Editing a minibinder against a carboxymuconolactone decarboxylase family protein

The starting design is a helical minibinder of 87 residues, modelled against a carboxymuconolactone decarboxylase family protein from Roseobacteraceae. All structures and outcomes are computed rather than measured, with each effect judged by comparing predicted interfaces.

Target: MKLRSELPEIAPTSGTQRGAAPIGLLQELPSIELAAIVYLRAWCKGRADREMIGRDFTFVLGEREGKKAAEDWDALMQMLLSGARRPVMRHSLGCECFGGDESAFANMIAAAASQDREDALLFASTLMTGAAAWVAVQVALPLGQAFLRLARNAGLPGTSKVQQTSYRH

Starting design: MTEQERLEAQAKKIAERVAELTGDPELAKLPPPKTAEERLEFYSFLYDVALKNPEKFKSPLGTFLIFVLMMQIQRAKEAIAAEKAAQ

Co-folded model of the target and the binder:
């Protein structure tokens, strides 16, 4: 049995890690952030879900672009595992709540979708060491476009950081 | 494109995705909702279809669509409330 290479899930124990503390509900997020968290969680569940991610990307992007996106997603997940300053915490796939680590990751993807390399690096740097964050952003830029198309496939416009509004007040 | 045309296009696309996941092409033929009240009915119906077919929505795309349906239900409720407040 090989060691686990997956991001830790919040255990049903008494302790809550800082990056796991709930900060909001998934249905309140813009579409790209929502999708990024769902696909982060799915990748962490194991090989069967990683294969489903590949099929989802192929469905949305076509065979060649979908395969590329699946490979890039896997590379980004591996960079998150190996380059994180501390274990990146996630909620379970179907949980309505999301935590601070998931939020930072989703914001990195959304910034990449907007081609905002500087903001993507800012968010990546909250999770990862400086060198790892820079490499992760390079992979995230084309993935942000893939998530934009995934959101549009569900009939929603893409997310921009400008859409963070006063509704939270 | 008008805001109403955008909302109808969204509803049509979401219904198409639900139809595809369930294998029920009749869902893609649902008439697009014209009002906030019709959007609430429309998305609540699709959400109920998803809940009755949990095995069809276990994929990451299925999970994403369930949350999109929840989002659209909430937006429809907010639009109805806003319309009442403006009366």
């Amino acid at each position: 049995m090989k060691l686990r290479s997956e991001l830790p899930e919040i255990a049903p124990t008494s302790g809550t890690q800082r990056g796991a503390a709930p900060i909001g509900l998934l249905q309140e997020l813009p579409s790209i952030e929502l999708a990024a968290i769902v696909y982060l969680r799915a990748w962490c569940k194991g090989r069967a879900d990683r294969e489903m991610i590949g099929r989802d990307f192929t469905f949305v992007l076509g065979e060649r672009e979908g395969k590329k996106a699946a490979e890039d997603w896997d590379a980004l997940m591996q960079m998150l595992l190996s380059g994180a300053r501390r274990p990146v915490m996630r909620h379970s796939l179907g949980c309505e709540c999301f935590g601070g680590d998931e939020s930072a990751f989703a914001n990195m993807i959304a910034a990449a979708a907007s081609q905002d390399r500087e903001d993507a690096l800012l968010f990546a740097s909250t999770l990862m060491t400086g060198a790892a964050a820079w490499v992760a952003v390079q992979v995230a830029l084309p993935l942000g476009q893939a998530f934009l198309r995934l959101a549009r496939n569900a009939g929603l416009p893409g997310t921009s950081k400008v859409q963070q509004t006063s509704y939270r007040h | 494109m008008t805001e109403q045309e955008r909302l109808e296009a969204q509803a049509k696309k979401i219904a198409e995705r639900v139809a595809e996941l369930t294998g029920d092409p009749e869902l893609a033929k649902l008439p697009p909702p014209k009002t906030a009240e019709e959007r609430l009915e429309f998305y609540s119906f699709l959400y109920d279809v998803a809940l009755k077919n949990p095995e069809k929505f276990k994929s990451p795309l299925g999970t994403f669509l369930i949350f999109v349906l929840m989002m659209q239900i909430q937006r429809a409720k907010e639009a109805i409330a806003a319309e009442k407040a403006a009366q």

The binder sits on the target mainly through helix 5. Its P60, L61, T63, F64, F67, V68, M70 and M71 cover a largely nonpolar surface that includes target L26, L34, A35, V38, Y39 and F59. From helix 1, binder K13 and R17 reach the target loop around N153, while binder E20 meets target F59.

All edits are in the binder. Each mutant is built on and compared with the baseline, the best design up to that point.

Q: What does K13Q do in helix 1?

A: It ranks about the same, and the baseline stays. The lysine lies along target N153, A154 and G155, whereas glutamine keeps only G155. Binder F64 also picks up target S31. The positive charge seems dispensable here.

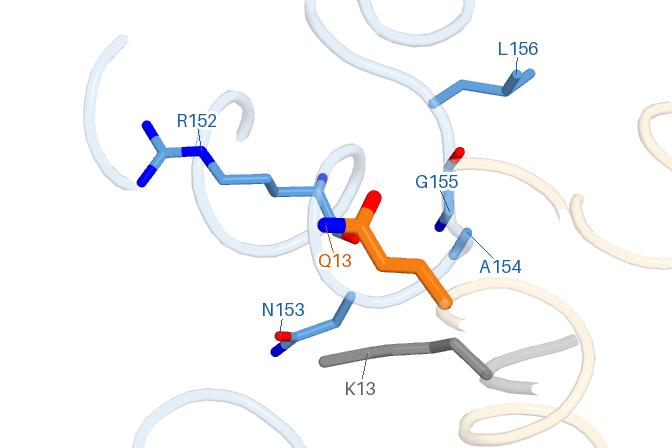
K13Q beside target R152, N153, A154 and G155, with the old side chain gray, the new one orange and target residues blue. Only one of the repeated predictions is pictured each time, with dashes for its possible hydrogen bonds; the text goes by what most predictions agree on, which may be fewer bonds.

Q: How does Q10H/F67M fare?

A: It underperforms badly in silico and cannot be placed reliably on the target. Binder Q10 only grazes target G155 and P157, but F67 rests against target L26, L34 and E96. Losing that ring is the likelier cause, though neither edit is tested alone.

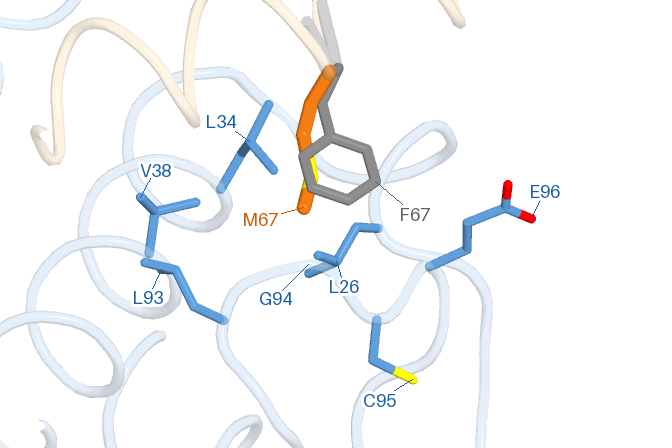
F67M with target L26, L34, V38 and E96.

Q: What about S59W/F64I?

A: This mutant ranks far worse, with no dependable binding arrangement. Binder F64 had covered target L34, A35, L150 and A154, which a shorter, branched isoleucine may not manage. Tryptophan could also crowd the loop where binder S59 skims target M52 and D56.

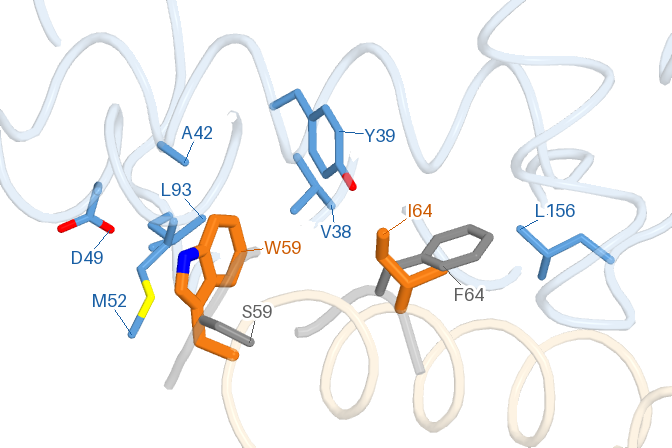
F64I and S59W with target V38, Y39, D49 and M52.

Q: What happens with M71R in helix 5?

A: It is predicted to bind far better and becomes the baseline. Methionine simply leans on target Q27. Arginine keeps that contact and adds hydrogen bonds to target S31 and the backbone of L29, so a long side chain with a donor tip appears to suit this polar spot. Elsewhere, binder M1 takes over from V68 against target L156, and F64 reaches target S31.

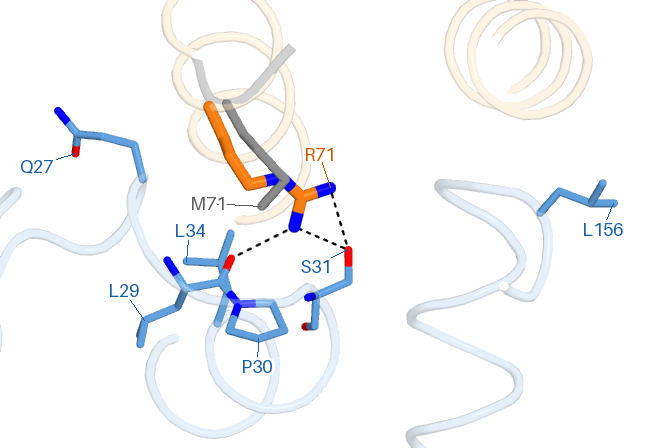
M71R with target Q27, L29, P30 and S31.

Q: How does K13L/R71A compare?

A: It ranks worse. Alanine still touches target Q27 but cannot form the arginine's hydrogen bonds, which plausibly explains the decline. Leucine rests on target G155, where the lysine had only brushed R152 and N153; its own effect is unresolved.

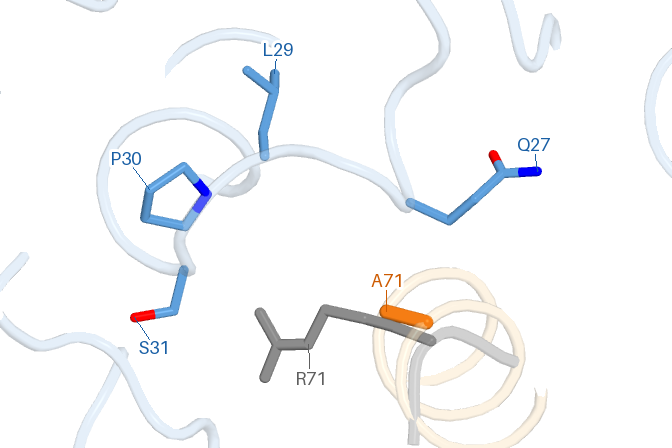
R71A with target Q27, L29 and S31.

Q: What comes of R17L/F67Q?

A: The pair is expected to hurt greatly, and no convincing complex emerges. In the baseline, binder R17 lies against target V60, and F67 against target L26, L34, G94 and E96. Polar glutamine is probably a poor partner for those leucines, although the loss of arginine may matter too.

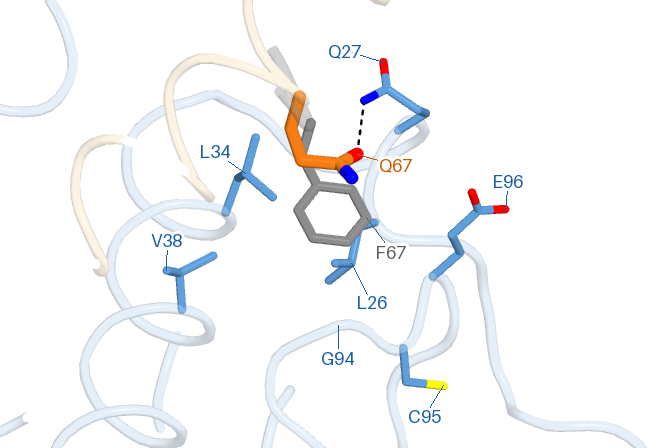
F67Q with target L26, L34, G94 and E96.

Q: And F64V/F67N?

A: It ranks far below the baseline. Valine keeps target L34 and A35 and finds V38, but gives up S31, L150 and A151. Asparagine keeps target L26 and L34 while losing G94 and E96. Both smaller side chains seem to leave surface uncovered, and new hydrogen bonds from binder R17 to target N153 do not rescue the design.

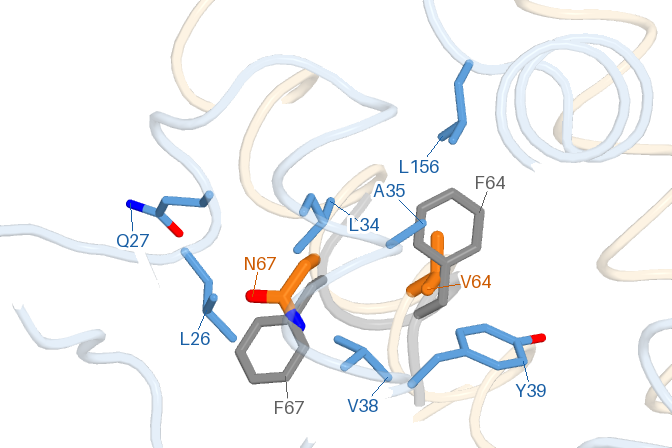
F64V and F67N with target L26, L34, A35 and V38.

Q: What is the effect of S59F/F67L?

A: Predicted binding is far worse, and the binder's placement is uncertain. Leucine preserves the greasiness of binder F67 but lacks its flat ring against target L26 and L34. A bulky residue at binder 59, near target M52 and D56, could equally be responsible.

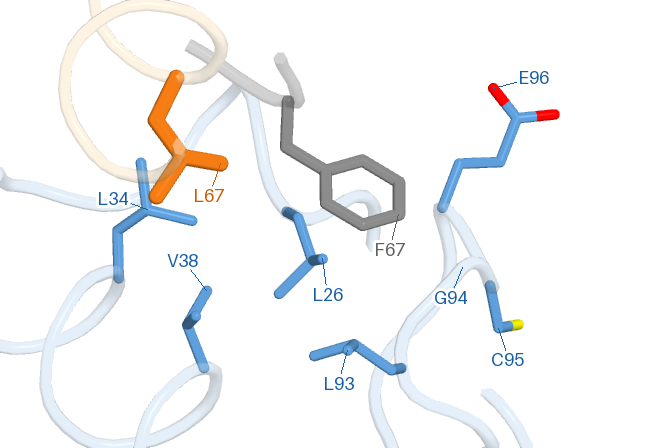
F67L with target L26, L34, G94 and E96.

Q: What does K13Q/E20A do in helix 1?

A: It outperforms the baseline in silico and replaces it. Glutamine settles against target N153, which lysine had only grazed, and alanine keeps the glutamate's contact with target F59. Binder L21 now reaches F59 too, and R17 hydrogen-bonds to the backbone of target L150.

Removing a charge beside the nonpolar F59 ring may let the helix sit more snugly. K13Q alone made little difference on an earlier baseline, which hints at E20A or the combination without settling the credit.

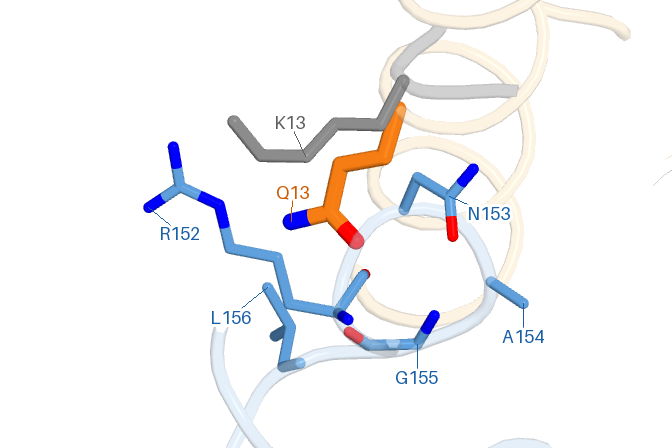
K13Q with target R152, N153, A154 and G155.

Q: How does L61F/R75M perform?

A: It ranks far worse. Phenylalanine keeps the leucine's backbone hydrogen bonds to target Y39 and D56 and its contact with F59, but leans on L150 instead of D56. Binder R17 loses its bond to the L150 backbone, perhaps displaced by the ring. Methionine at 75 also drops the arginine's faint contact with target E28 and L29, and with it any attraction to the glutamate.

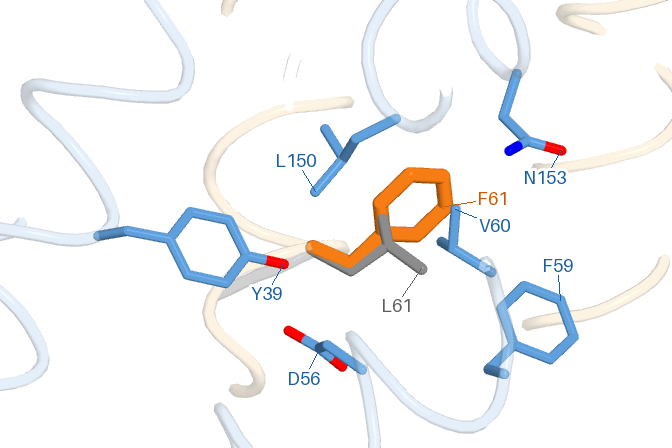
L61F with target Y39, D56, F59 and L150.

Q: What about F64H/R71V?

A: It underperforms severely in silico, yielding no trustworthy complex. Histidine brings a smaller, polar ring to the patch formed by target S31, L34, A35 and A151. Valine cannot supply the arginine's hydrogen bonds to target L29 and S31. Either loss could be costly.

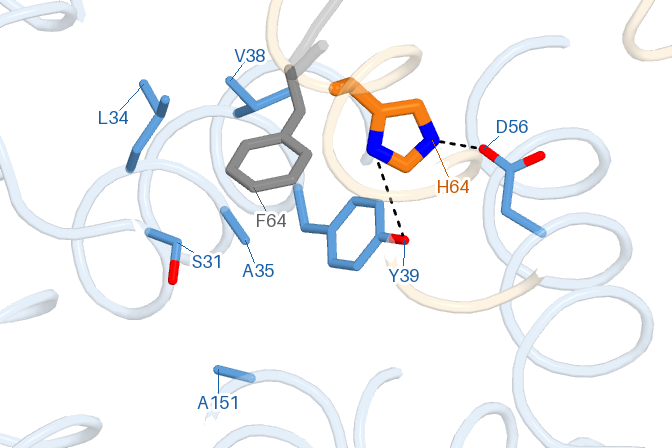
F64H with target S31, L34, A35 and A151.

Q: How does L61I/F64L fare?

A: It is predicted to bind much worse. Isoleucine retains the backbone hydrogen bonds at binder 61 but loses target F59. Leucine at 64 keeps target L34 and A35, trading S31 and A151 for A154. Helix 1 seems to slide, as binder A20 and L21 leave target F59 while Q13 and I14 meet target G155.

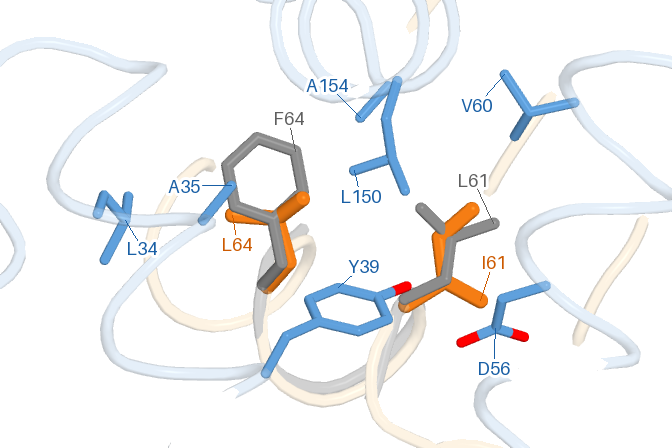
F64L and L61I with target L34, A35, Y39 and D56.

Q: What does F64M do alone?

A: It ranks far worse. Methionine keeps target A35 but turns toward V38 and Y39, abandoning S31, L34 and A151. The binder moves on the target, and hydrogen bonds from binder R17 to target L150 and from binder S59 to target D56 disappear. A flexible nonpolar chain apparently cannot position the helix as the rigid ring does.

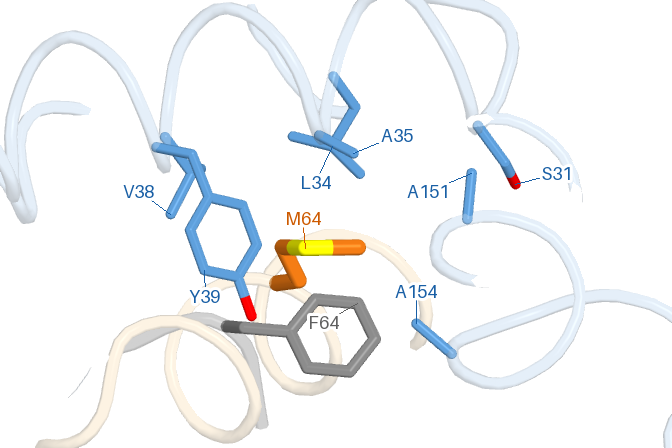
F64M with target L34, A35, V38 and Y39.

Q: And F64L alone?

A: This edit is also expected to hurt greatly. Leucine again touches target L34, A35 and A154 without reaching S31 or A151. Binder A20 and L21 leave target F59, and R17 swaps the backbone of target L150 for that of N153. F64L is thus enough for a large decline without L61I, suggesting that shape matters here beyond hydrophobicity.

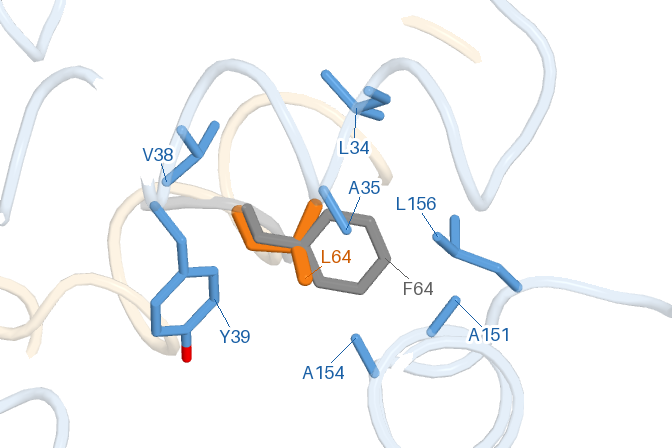
F64L with target L34, A35, A151 and A154.

Q: What happens with F57M/Q72E, in helices 4 and 5?

A: It ranks better and is carried forward as the baseline. Neither position touches the target consistently, before or after. Binder R17 gains a hydrogen bond to the backbone of target R149, while binder L21, S59 and F67 lose their contacts with target F59, D56 and G94, respectively. The contacts do not explain the gain, which may be indirect.

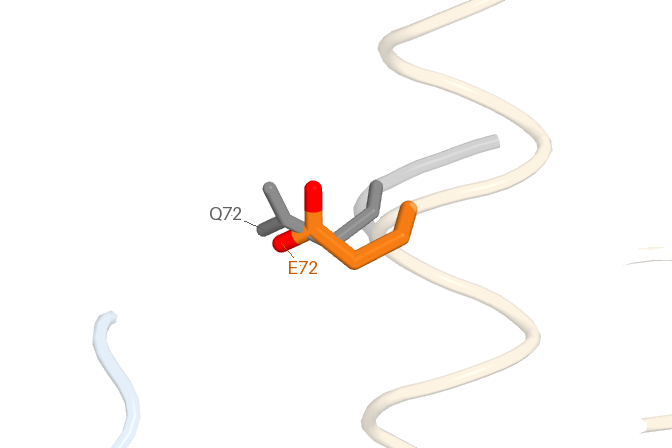
Q72E, with no target residue near enough to be drawn.

Q: How does R71N/R75A compare?

A: It underperforms by a wide margin in silico. Asparagine touches target Q27 and hydrogen-bonds to its backbone, but loses the arginine's bonds to target L29 and S31. Binder 75 has no lasting contact either way. Shorter reach at 71 is the likelier cause, though removing both positive charges may also count.

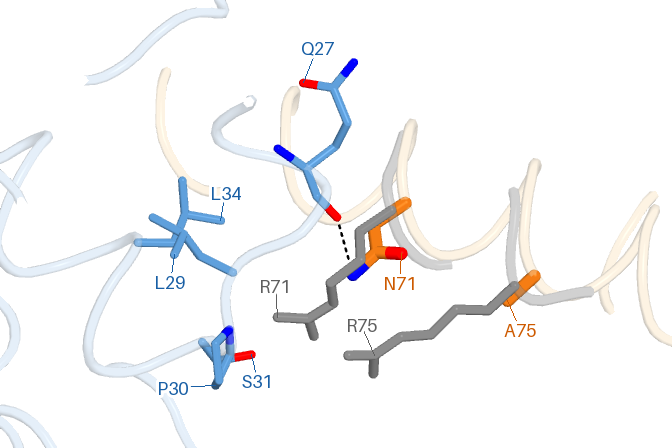
R71N and R75A with target Q27, L29 and S31.

Q: What is the effect of R17K/F67N?

A: It is predicted to bind worse. Lysine loses the arginine's hydrogen bonds to the backbone of target R149 and L150, and puts its charge near the likewise positive target R152. Asparagine keeps target L26 and L34 but not E96. The binder repositions, and its M70 loses E96 too. Either edit could contribute.

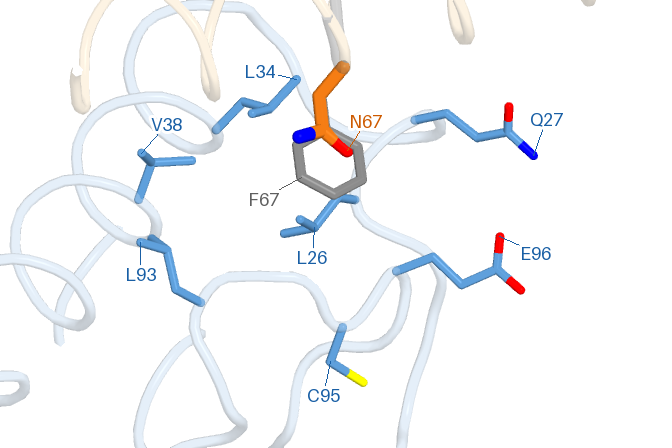
F67N with target L26, L34 and E96.

Q: What does R17Q/P60A do?

A: It ranks worse. Glutamine makes no lasting contact where arginine had bonded to the backbone of target R149 and L150. Alanine keeps target Y39 but loses A42 and M52, which the proline ring had reached. Both losses plausibly matter.

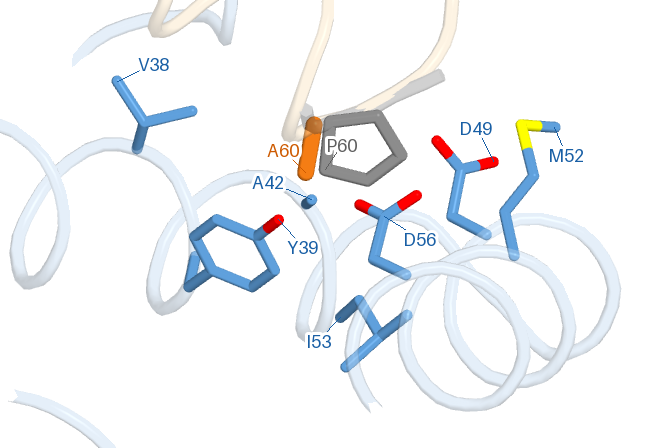
P60A with target Y39, A42 and M52.

The best design overall carries K13Q/E20A/F57M/M71R/Q72E. It ranks far better than the starting design, and its interface is predicted with confidence.

Final design: MTEQERLEAQAKQIAERVAALTGDPELAKLPPPKTAEERLEFYSFLYDVALKNPEKMKSPLGTFLIFVLMREIQRAKEAIAAEKAAQ

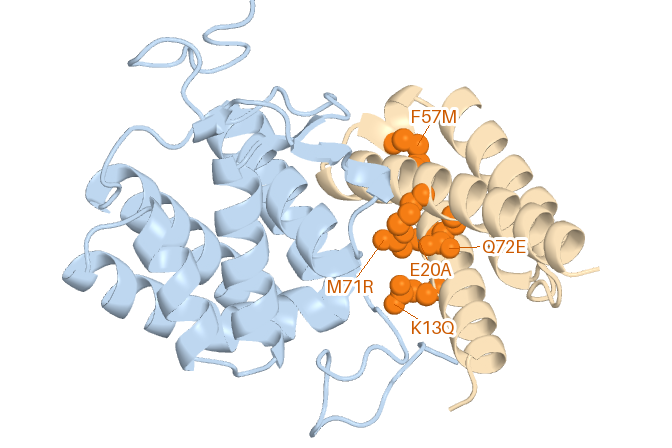
The final complex, with the target pale blue, the binder pale orange and side chains that differ from the start as orange spheres.

For this target, the predictions favor an interface carried by helix 5, with the clearest evidence at binder 64 and 71. Position 64 wants phenylalanine, spanning target S31, L34, A35, L150 and A151; even leucine or methionine is expected to hurt greatly. Position 71 wants arginine, long enough to lie along target Q27 and donate hydrogen bonds to L29 and S31.

Several other preferences rest on paired edits and are less certain. The predictions favor phenylalanine at binder 67 against target L26, L34 and E96, proline at 60 against target Y39, A42 and M52, and leucine at 61 beside target D56 and F59. Binder T63 and M70 complete this face but are untested. In helix 1, they favor arginine at 17 for the backbone of target R149 and L150, small, uncharged alanine at 20 beside target F59, and glutamine at 13, which in the final model hydrogen-bonds to the backbone of target R152.

The changes to avoid, going by these predictions, are smaller or polar substitutes for the phenylalanines at binder 64 and 67, shorter side chains at 17 or 71 and, more tentatively, bulky rings at binder 59 or 61.